An arginine in a loop of the target, flanked by leucines on one side and a glycine and proline on the other, distinguishes the site considered here. The rest comprises a short stretch of strand and helical surfaces mixing basic and hydrophobic side chains. The target is a ferrous iron transporter FeoA-like domain-containing protein from the FCB group, and the binder is an antibody Fv.

Target sequence: MERVNLTMMKSGDRGTVTEINGGQRVKARLGALGIRPGAKITKKSSQLLRGPVTIGMGNTQAAIGFGMAKKIIVDLEQ

Starting binder: VH: EVQLVESGGGLIQPGGSLRLSCAASGFTFSSYDMSWVRQAPGKGLEWVSVILDNGETGYADSVKGRFTISRDNSKNTLYLQMSSLRAEDTAVYYCARDESVNMDYWGQGTMVTVSS VL: DIQMTQSPFTLSASVGDRVTITCRASQSILLDLNWYQQKPGKAPKLLIYAADNLESGVPSRFSGSESGTDFTLTISSLQPEDFATYYCQQTFTGKYTFGQGTKVEIK

Here is the predicted structure of the unmutated complex.
Amino acid sequence: MERVNLTMMKSGDRGTVTEINGGQRVKARLGALGIRPGAKITKKSSQLLRGPVTIGMGNTQAAIGFGMAKKIIVDLEQ
Amino acid sequence: EVQLVESGGGLIQPGGSLRLSCAASGFTFSSYDMSWVRQAPGKGLEWVSVILDNGETGYADSVKGRFTISRDNSKNTLYLQMSSLRAEDTAVYYCARDESVNMDYWGQGTMVTVSS
Amino acid sequence: DIQMTQSPFTLSASVGDRVTITCRASQSILLDLNWYQQKPGKAPKLLIYAADNLESGVPSRFSGSESGTDFTLTISSLQPEDFATYYCQQTFTGKYTFGQGTKVEIK
Repeated sequence: MERVNLTMMKSGDRGTVTEINGGQRVKARLGALGIRPGAKITKKSSQLLRGPVTIGMGNTQAAIGFGMAKKIIVDLEQ
Repeated sequence: EVQLVESGGGLIQPGGSLRLSCAASGFTFSSYDMSWVRQAPGKGLEWVSVILDNGETGYADSVKGRFTISRDNSKNTLYLQMSSLRAEDTAVYYCARDESVNMDYWGQGTMVTVSS
Repeated sequence: DIQMTQSPFTLSASVGDRVTITCRASQSILLDLNWYQQKPGKAPKLLIYAADNLESGVPSRFSGSESGTDFTLTISSLQPEDFATYYCQQTFTGKYTFGQGTKVEIK
């Protein structure tokens, strides 16, 4: 099992969010999108160089800016 | 202490070429993304180019195809090769350390003047 | 591309004044916005990252906030060294976009 930040995931990778590195506003804003410790996510698509990362969470999708994506720590599934 | 020192600016005619250098010290250069940002006299900041720690590059549309960013990690040096220069490229060019999208340290800038 | 619109372009104020500068993004950028200060003849200096986090060494009179796509830099009590030009920068995409700048001048 490998811990990475969201920007290190490849398209199609699945994982579970384990940690969000940031203050309460970062956690609250990501939480409003469903991104919180324990959330199961899938990296959906390739982005432009340092562009937004698109992830899937069940039936929903979210686009996360590159800077915030580096703050989201994920345990990768095999 | 983090230091970034640009050099290579000067006066050049339109259509000319110039290479800027940025000497880095005080940090592990190979571990950081690096950017060039320019500022025309009396104007605001304009991002020009980035090179990631893994060597991938990005460019503003205004310079794409004319400018090439590169780095030499063994020399702790960032480069900007500029070609087909135009009057609108006249600016102070800053190099900046790009820590996870935060440009936390900047050099003093080097002036490029493109004039007939 | 994401456009960043700063207002006002120029602001006149006295030492001790509360100063606010606004930056509006053309689309949602979550909290991915930085503020920079630039004094004449000097390189920009990072003040605030991720909308409201002060960079190390930045005085506490500086603060940032957001509401939707509107971001605000506030100086609670303007000091002589704060007369400068301020820039916002979106960091949501890799093609960084700066606002036009706000010059804070002595009244």

Nothing here is measured in the laboratory: all structures are computed, and every effect is judged from the modelled interface. Numbering is sequential along each chain. Binder residues carry HC (heavy chain) or LC (light chain), and unprefixed residues belong to the target. The starting binder is the first lead.

## Step 1: CDR-H2

Predicted binding after HC L52→V is essentially unchanged. Leucine lies against L49 and R50, whereas the shorter valine reaches only R50, so the extra reach appears dispensable here. The substitution is not retained.

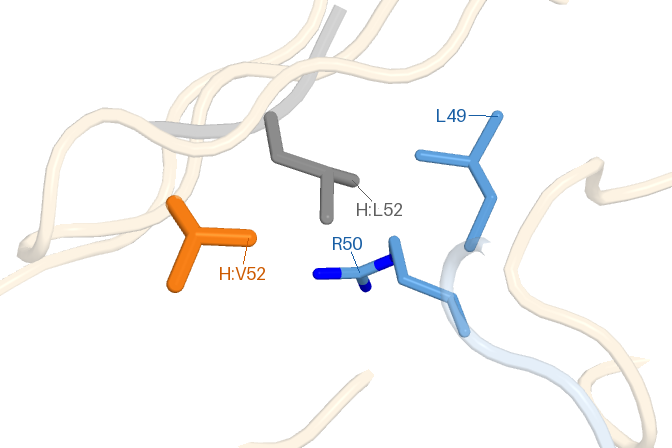
HC L52→V beside L49 and R50, with the old side chain gray, the new one orange and target residues blue. In every panel, a dashed line is a polar contact in that particular model; the text goes by what most predictions agree on, which may be fewer bonds.

## Step 2: CDR-H3

With HC S100→G, the target is expected to find about as tight a partner as before. Serine packs against K70 and hydrogen-bonds to it, while glycine only grazes R50, F66 and G67. The bond to this flexible lysine seems to contribute little. The lead stands.

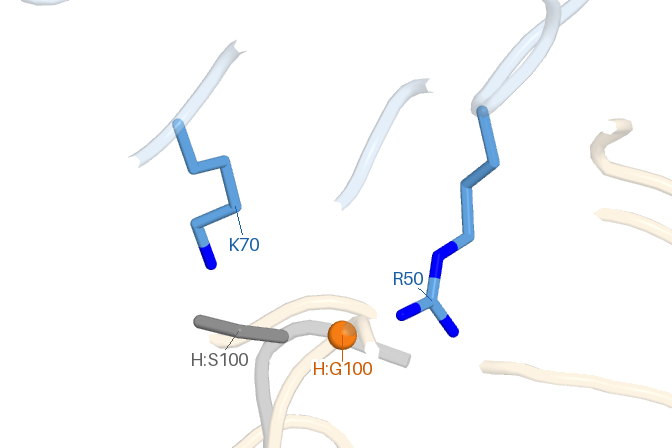
HC S100→G with R50 and K70.

## Step 3: CDR-L1

The binder bearing LC L30→M is predicted to engage about as tightly as the current lead. Methionine keeps leucine's contacts with R29 and M68 but loses L33. Either nonpolar side chain apparently suits this helical surface, and leucine stays.

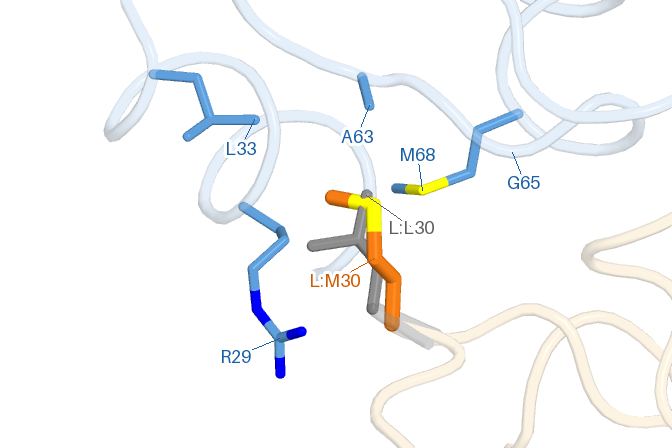
LC L30→M with R29, L33, A63, G65 and M68.

## Step 4: CDR-H2 and CDR-L3

The HC G58→L + LC Y96→F change seems to do little in the model. The new leucine rests on R50, where glycine only brushed L49, and the phenylalanine skims R50, where tyrosine had no steady contact. The K70 hydrogen bond is lost. Added packing around R50 brings no net gain, and neither substitution is kept.

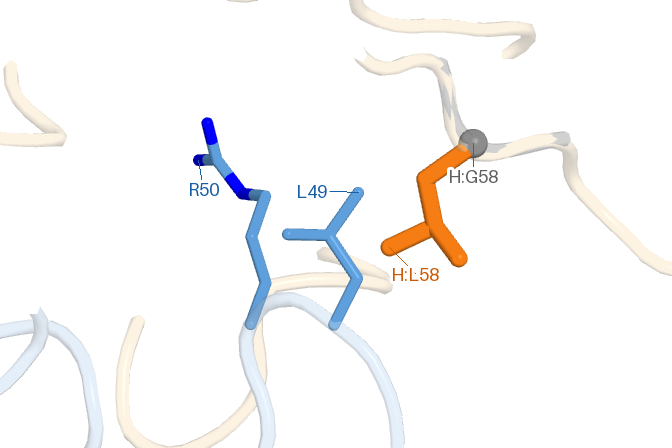
HC G58→L near L49 and R50, with the old binder laid onto the new pose.

## Step 5: CDR-H2, CDR-H3 and CDR-L3

After HC T57→S + HC V101→L + LC F92→L + LC G94→D, predicted binding is reduced. No reliable pose emerges, so only the old contacts can be read. LC F92 covers P52, A63, I64 and G65, and HC V101 rests on F66, while the other two positions lightly touch the R50 loop. Losing the broad aromatic ring is a plausible cause, though not an isolated one. The set is discarded.

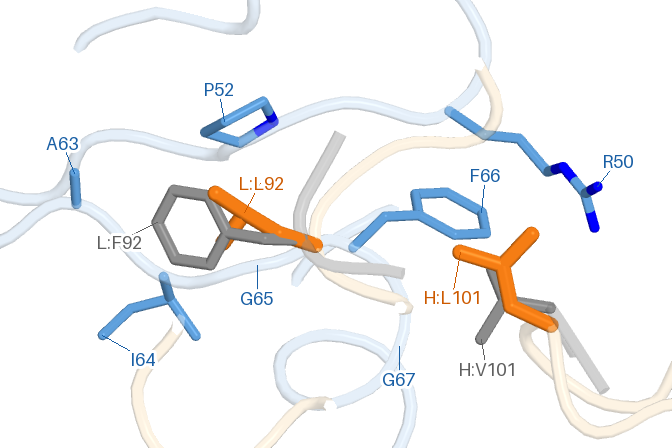
LC F92→L and HC V101→L with R50, P52 and A63 through G67.

## Step 6: CDR-H3 and CDR-L2

If HC V101→I + LC A51→F is engineered in, the target is predicted to find a far tighter partner. Isoleucine keeps valine's contact with F66. Phenylalanine packs against R25, which alanine did not steadily reach, while the salt bridge from LC D52 to R25 disappears. An aromatic face suits arginine's flat guanidinium group and may explain the gain, although the two substitutions are not tested separately. This becomes the current lead.

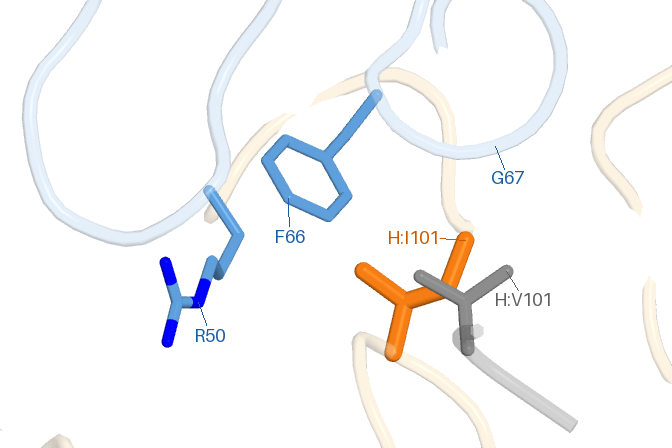
HC V101→I with R50, F66 and G67.

## Step 7: CDR-H2, CDR-H3, CDR-L1 and CDR-L3

The binder bearing HC L52→V + HC I101→V + LC L33→V + LC T93→D engages more tightly than the current lead in the model. The HC valines preserve the contacts with L49, R50 and F66, and LC position 33 still makes no steady contact. The aspartate now skims R50 as well as G51 and P52, perhaps adding favorable charge, and HC E56 settles against L49. No single substitution can be credited, but isoleucine at HC 101 is evidently not required. All four carry forward.

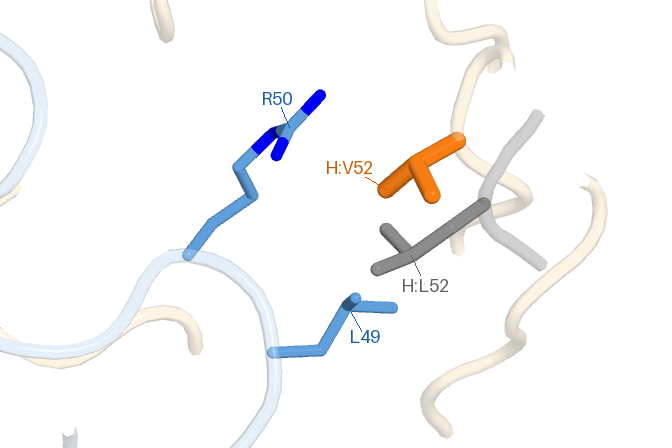
HC L52→V beside L49 and R50.

## Step 8: CDR-H3 and CDR-L3

The HC V101→E + LC F92→L change is predicted to hurt badly. The complex cannot be modelled with confidence. Glutamate puts a charge where valine met the nonpolar F66, and leucine again replaces the ring spanning P52 and A63 through G65. Either could be responsible, and the lead stands.

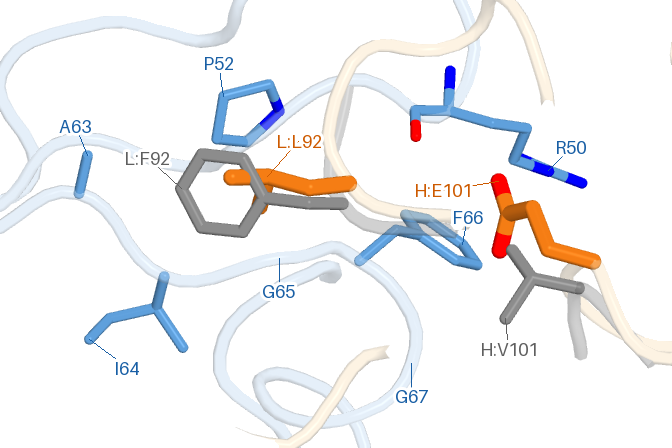
LC F92→L and HC V101→E laid onto the earlier design's pose, with R50, P52 and A63 through G67.

## Step 9: CDR-L1 and CDR-L3

Computed binding after LC L31→I + LC Y96→R is sharply reduced. In the lead, LC L31 packs against R25, V26, R29 and M68, and the β-branched isoleucine gives up R25. Arginine hydrogen-bonds to the L49 backbone but brings positive charge where tyrosine grazed R50. HC V101 also leaves F66, and a new salt bridge from HC E99 to K70 apparently fails to compensate. Both substitutions are dropped.

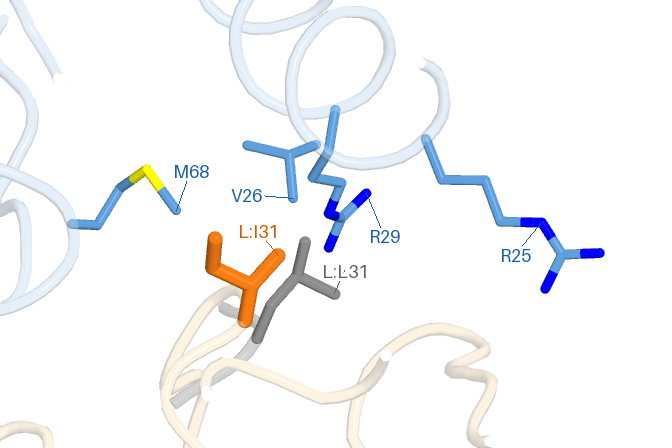
LC L31→I with R25, V26, R29 and M68.

## Step 10: CDR-L1 and CDR-L3

With LC L31→V + LC F92→W, the target is expected to find a much looser partner. Valine loses R25 and V26. Tryptophan keeps phenylalanine's contacts and gains a backbone hydrogen bond with F66, but the salt bridges from HC D53 to R50 and from LC E66 to R25 break. The smaller residue may underfill its site, or the larger may displace its neighbors. Neither is kept.

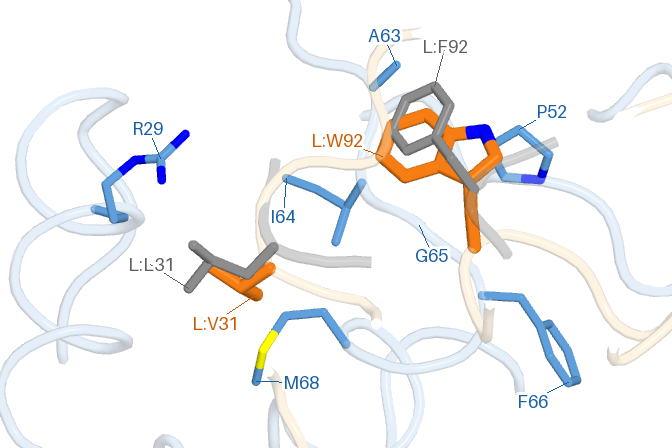
LC F92→W and LC L31→V with R29, P52, A63 through F66, and M68.

## Step 11: CDR-H2, CDR-H3, CDR-L1 and CDR-L3

The binder bearing HC E56→R + HC V101→S + LC L31→F + LC D93→Y is predicted to engage less tightly than the current lead. The pose shifts. Arginine scarcely reaches L49, serine trades F66 packing for a hydrogen bond to K71, phenylalanine exchanges R25 for the target's L30, and tyrosine lies on L48 and P52. HC V52 leaves the R50 loop, and HC D53 loses its salt bridge. Removing acidic residues near this basic site may contribute. The lead is unchanged.

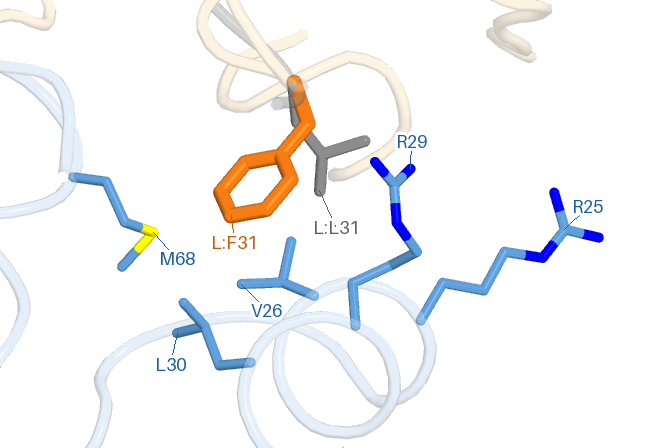
LC L31→F with target residues R25, V26, R29, L30 and M68.

## Step 12: CDR-H1, CDR-H2 and CDR-L3

The HC D33→N + HC V52→Y + LC F92→Y + LC G94→Y change seems to hurt greatly in the model. No dependable pose is found. Asparagine lacks the charge that paired HC D33 with R50. The tyrosines add bulk around the same loop, including where LC G94 made a backbone hydrogen bond with R50. Charge loss and crowding cannot be separated, and the set is discarded.

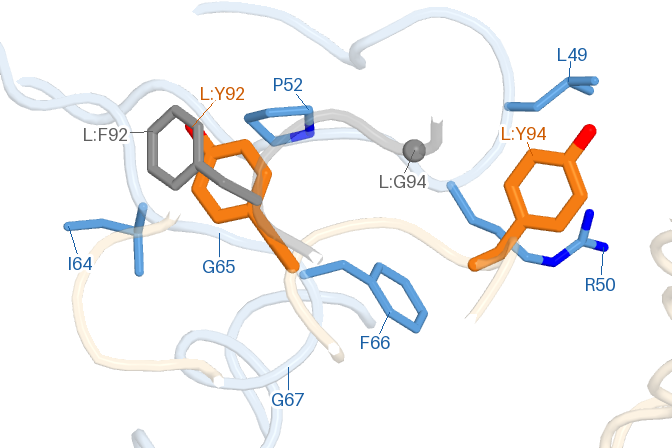
LC F92→Y and LC G94→Y with L49, R50, P52 and I64 through G67.

## Step 13: CDR-H2

After HC V50→F, predicted binding falls steeply. Valine only brushes L49, whereas phenylalanine presses against L49 and R50. R50 loses its contact with HC V52 and its salt bridge with HC D53, pairing with HC D98 instead. Since this substitution stands alone, the ring probably disturbs a better arrangement around the arginine. Valine stays.

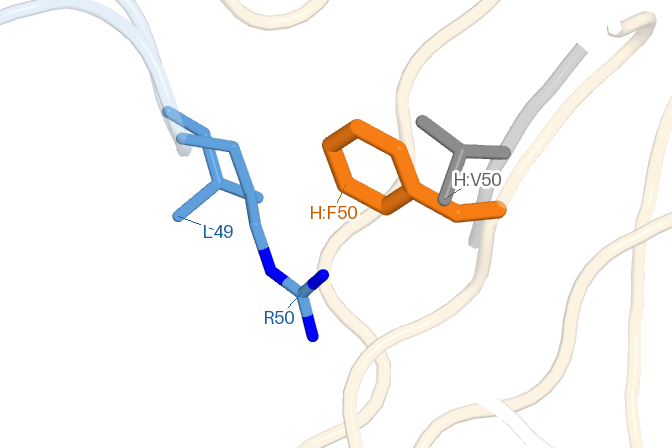
HC V50→F beside L49 and R50.

## Step 14: CDR-H2 and CDR-L1

If HC G58→D + LC L31→F is introduced, the target is predicted to find a far looser partner. Aspartate lies against the nonpolar L49, which glycine hardly touched, and phenylalanine again swaps R25 for the target's L30. R50 once more exchanges HC D53 for HC D98. Every replacement of LC L31 so far loses R25, although none is tested alone. The lead stands.

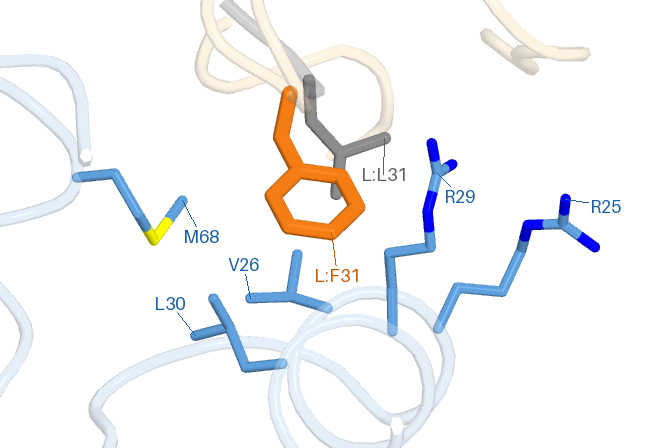
LC L31→F with target residues R25, V26, R29, L30 and M68.

## Step 15: CDR-H3

The binder bearing HC D98→L is expected to engage more tightly than the current lead. Neither side chain makes steady contact with the target, so direct contacts do not explain the gain. HC V101 extends onto G67, while HC S100 releases K70. Leucine might stabilize CDR-H3 or remove a competing partner for R50, but both ideas are conjecture. This becomes the current lead.

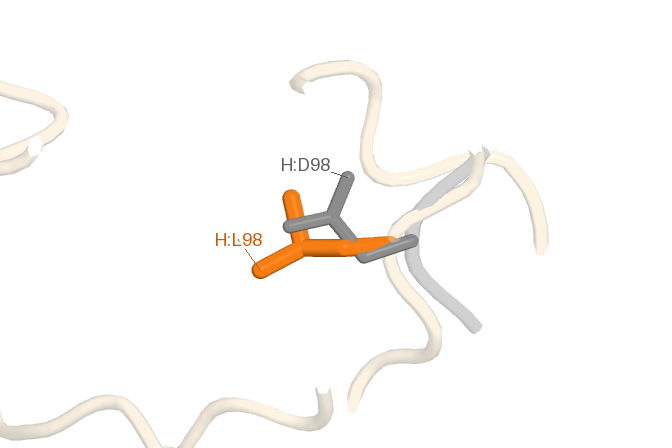
HC D98→L, with no target residue close enough to be drawn.

## Step 16: CDR-H1 and the LC loops

The HC D33→G + LC D32→E + LC F51→I + LC F92→L change is predicted to hurt severely. The model cannot place the binder reliably. The set removes a salt bridge to R50, the ring on R25 and the ring over P52 and the strand, and lengthens an acid bordering G65 and M68. Any of these could matter, and none is retained.

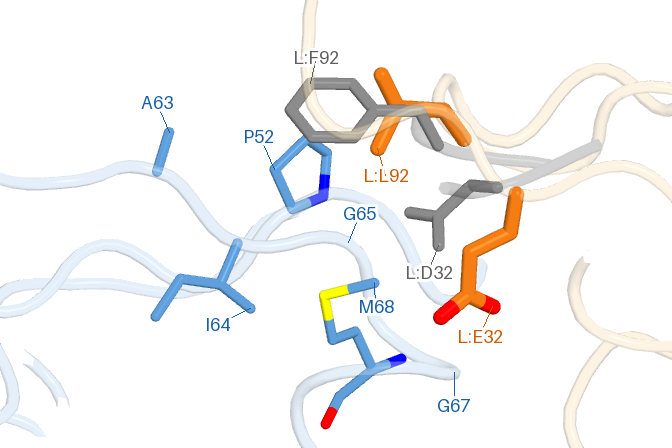
LC F92→L and LC D32→E with P52, A63 through G65, G67 and M68.

## Step 17: CDR-H1, CDR-H3, CDR-L2 and CDR-L3

Predicted binding after HC D33→N + HC S100→G + LC F51→L + LC D93→F is greatly reduced. Asparagine merely grazes R50 in place of the salt bridge, and leucine hardly reaches R25, which LC L31 also releases. The glycine and phenylalanine, like their predecessors, make only light contacts. HC S100→G was neutral on the starting binder, so the weakened hold on both arginines is the likelier cause. The set is discarded.

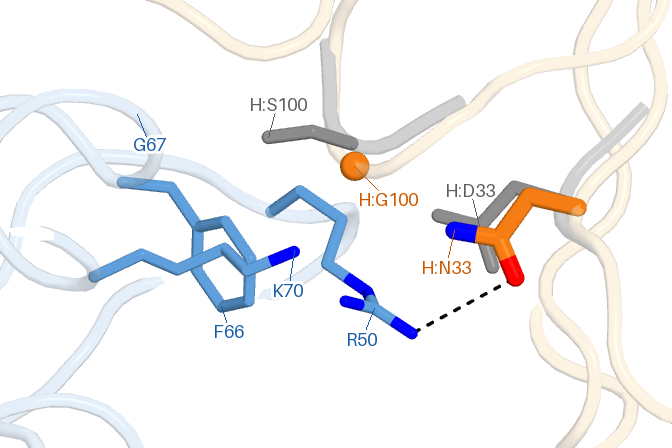
HC S100→G and HC D33→N with R50, F66, G67 and K70.

## The final design

The best design is the lead from step 15, with a confidently modelled interface and predicted binding far better than the starting binder's. It carries HC L52→V + HC D98→L + LC L33→V + LC A51→F + LC T93→D.

Final binder: VH: EVQLVESGGGLIQPGGSLRLSCAASGFTFSSYDMSWVRQAPGKGLEWVSVIVDNGETGYADSVKGRFTISRDNSKNTLYLQMSSLRAEDTAVYYCARLESVNMDYWGQGTMVTVSS VL: DIQMTQSPFTLSASVGDRVTITCRASQSILLDVNWYQQKPGKAPKLLIYAFDNLESGVPSRFSGSESGTDFTLTISSLQPEDFATYYCQQTFDGKYTFGQGTKVEIK

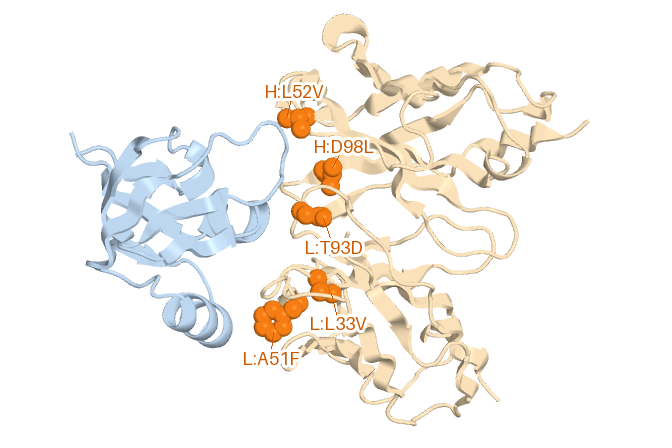
The final complex, with the target pale blue, the binder pale orange and side chains that differ from the start as orange spheres.

Around R50, the predictions favor acidic residues at HC 33 and 53 and a modest aliphatic side chain at HC 52. Over P52 and A63 through G65, they favor phenylalanine at LC 92, and against F66, valine or isoleucine at HC 101. On the helical face, they favor leucines at LC 30 and 31, phenylalanine at LC 51 against R25, and the framework residue LC E66 pairing with R25 and R29. Away from direct contact, leucine is preferred to aspartate at HC 98, while the hydrogen bond to K70 appears dispensable.

The predictions disfavor an aromatic ring at HC 50. Every variant that replaces HC D33, LC L31, LC F51 or LC F92, or makes HC 101 polar, also fares worse, although always alongside other substitutions. Overall, the models favor preserving the charge pairing and close packing around R50 and R25 over adding bulk that rearranges them.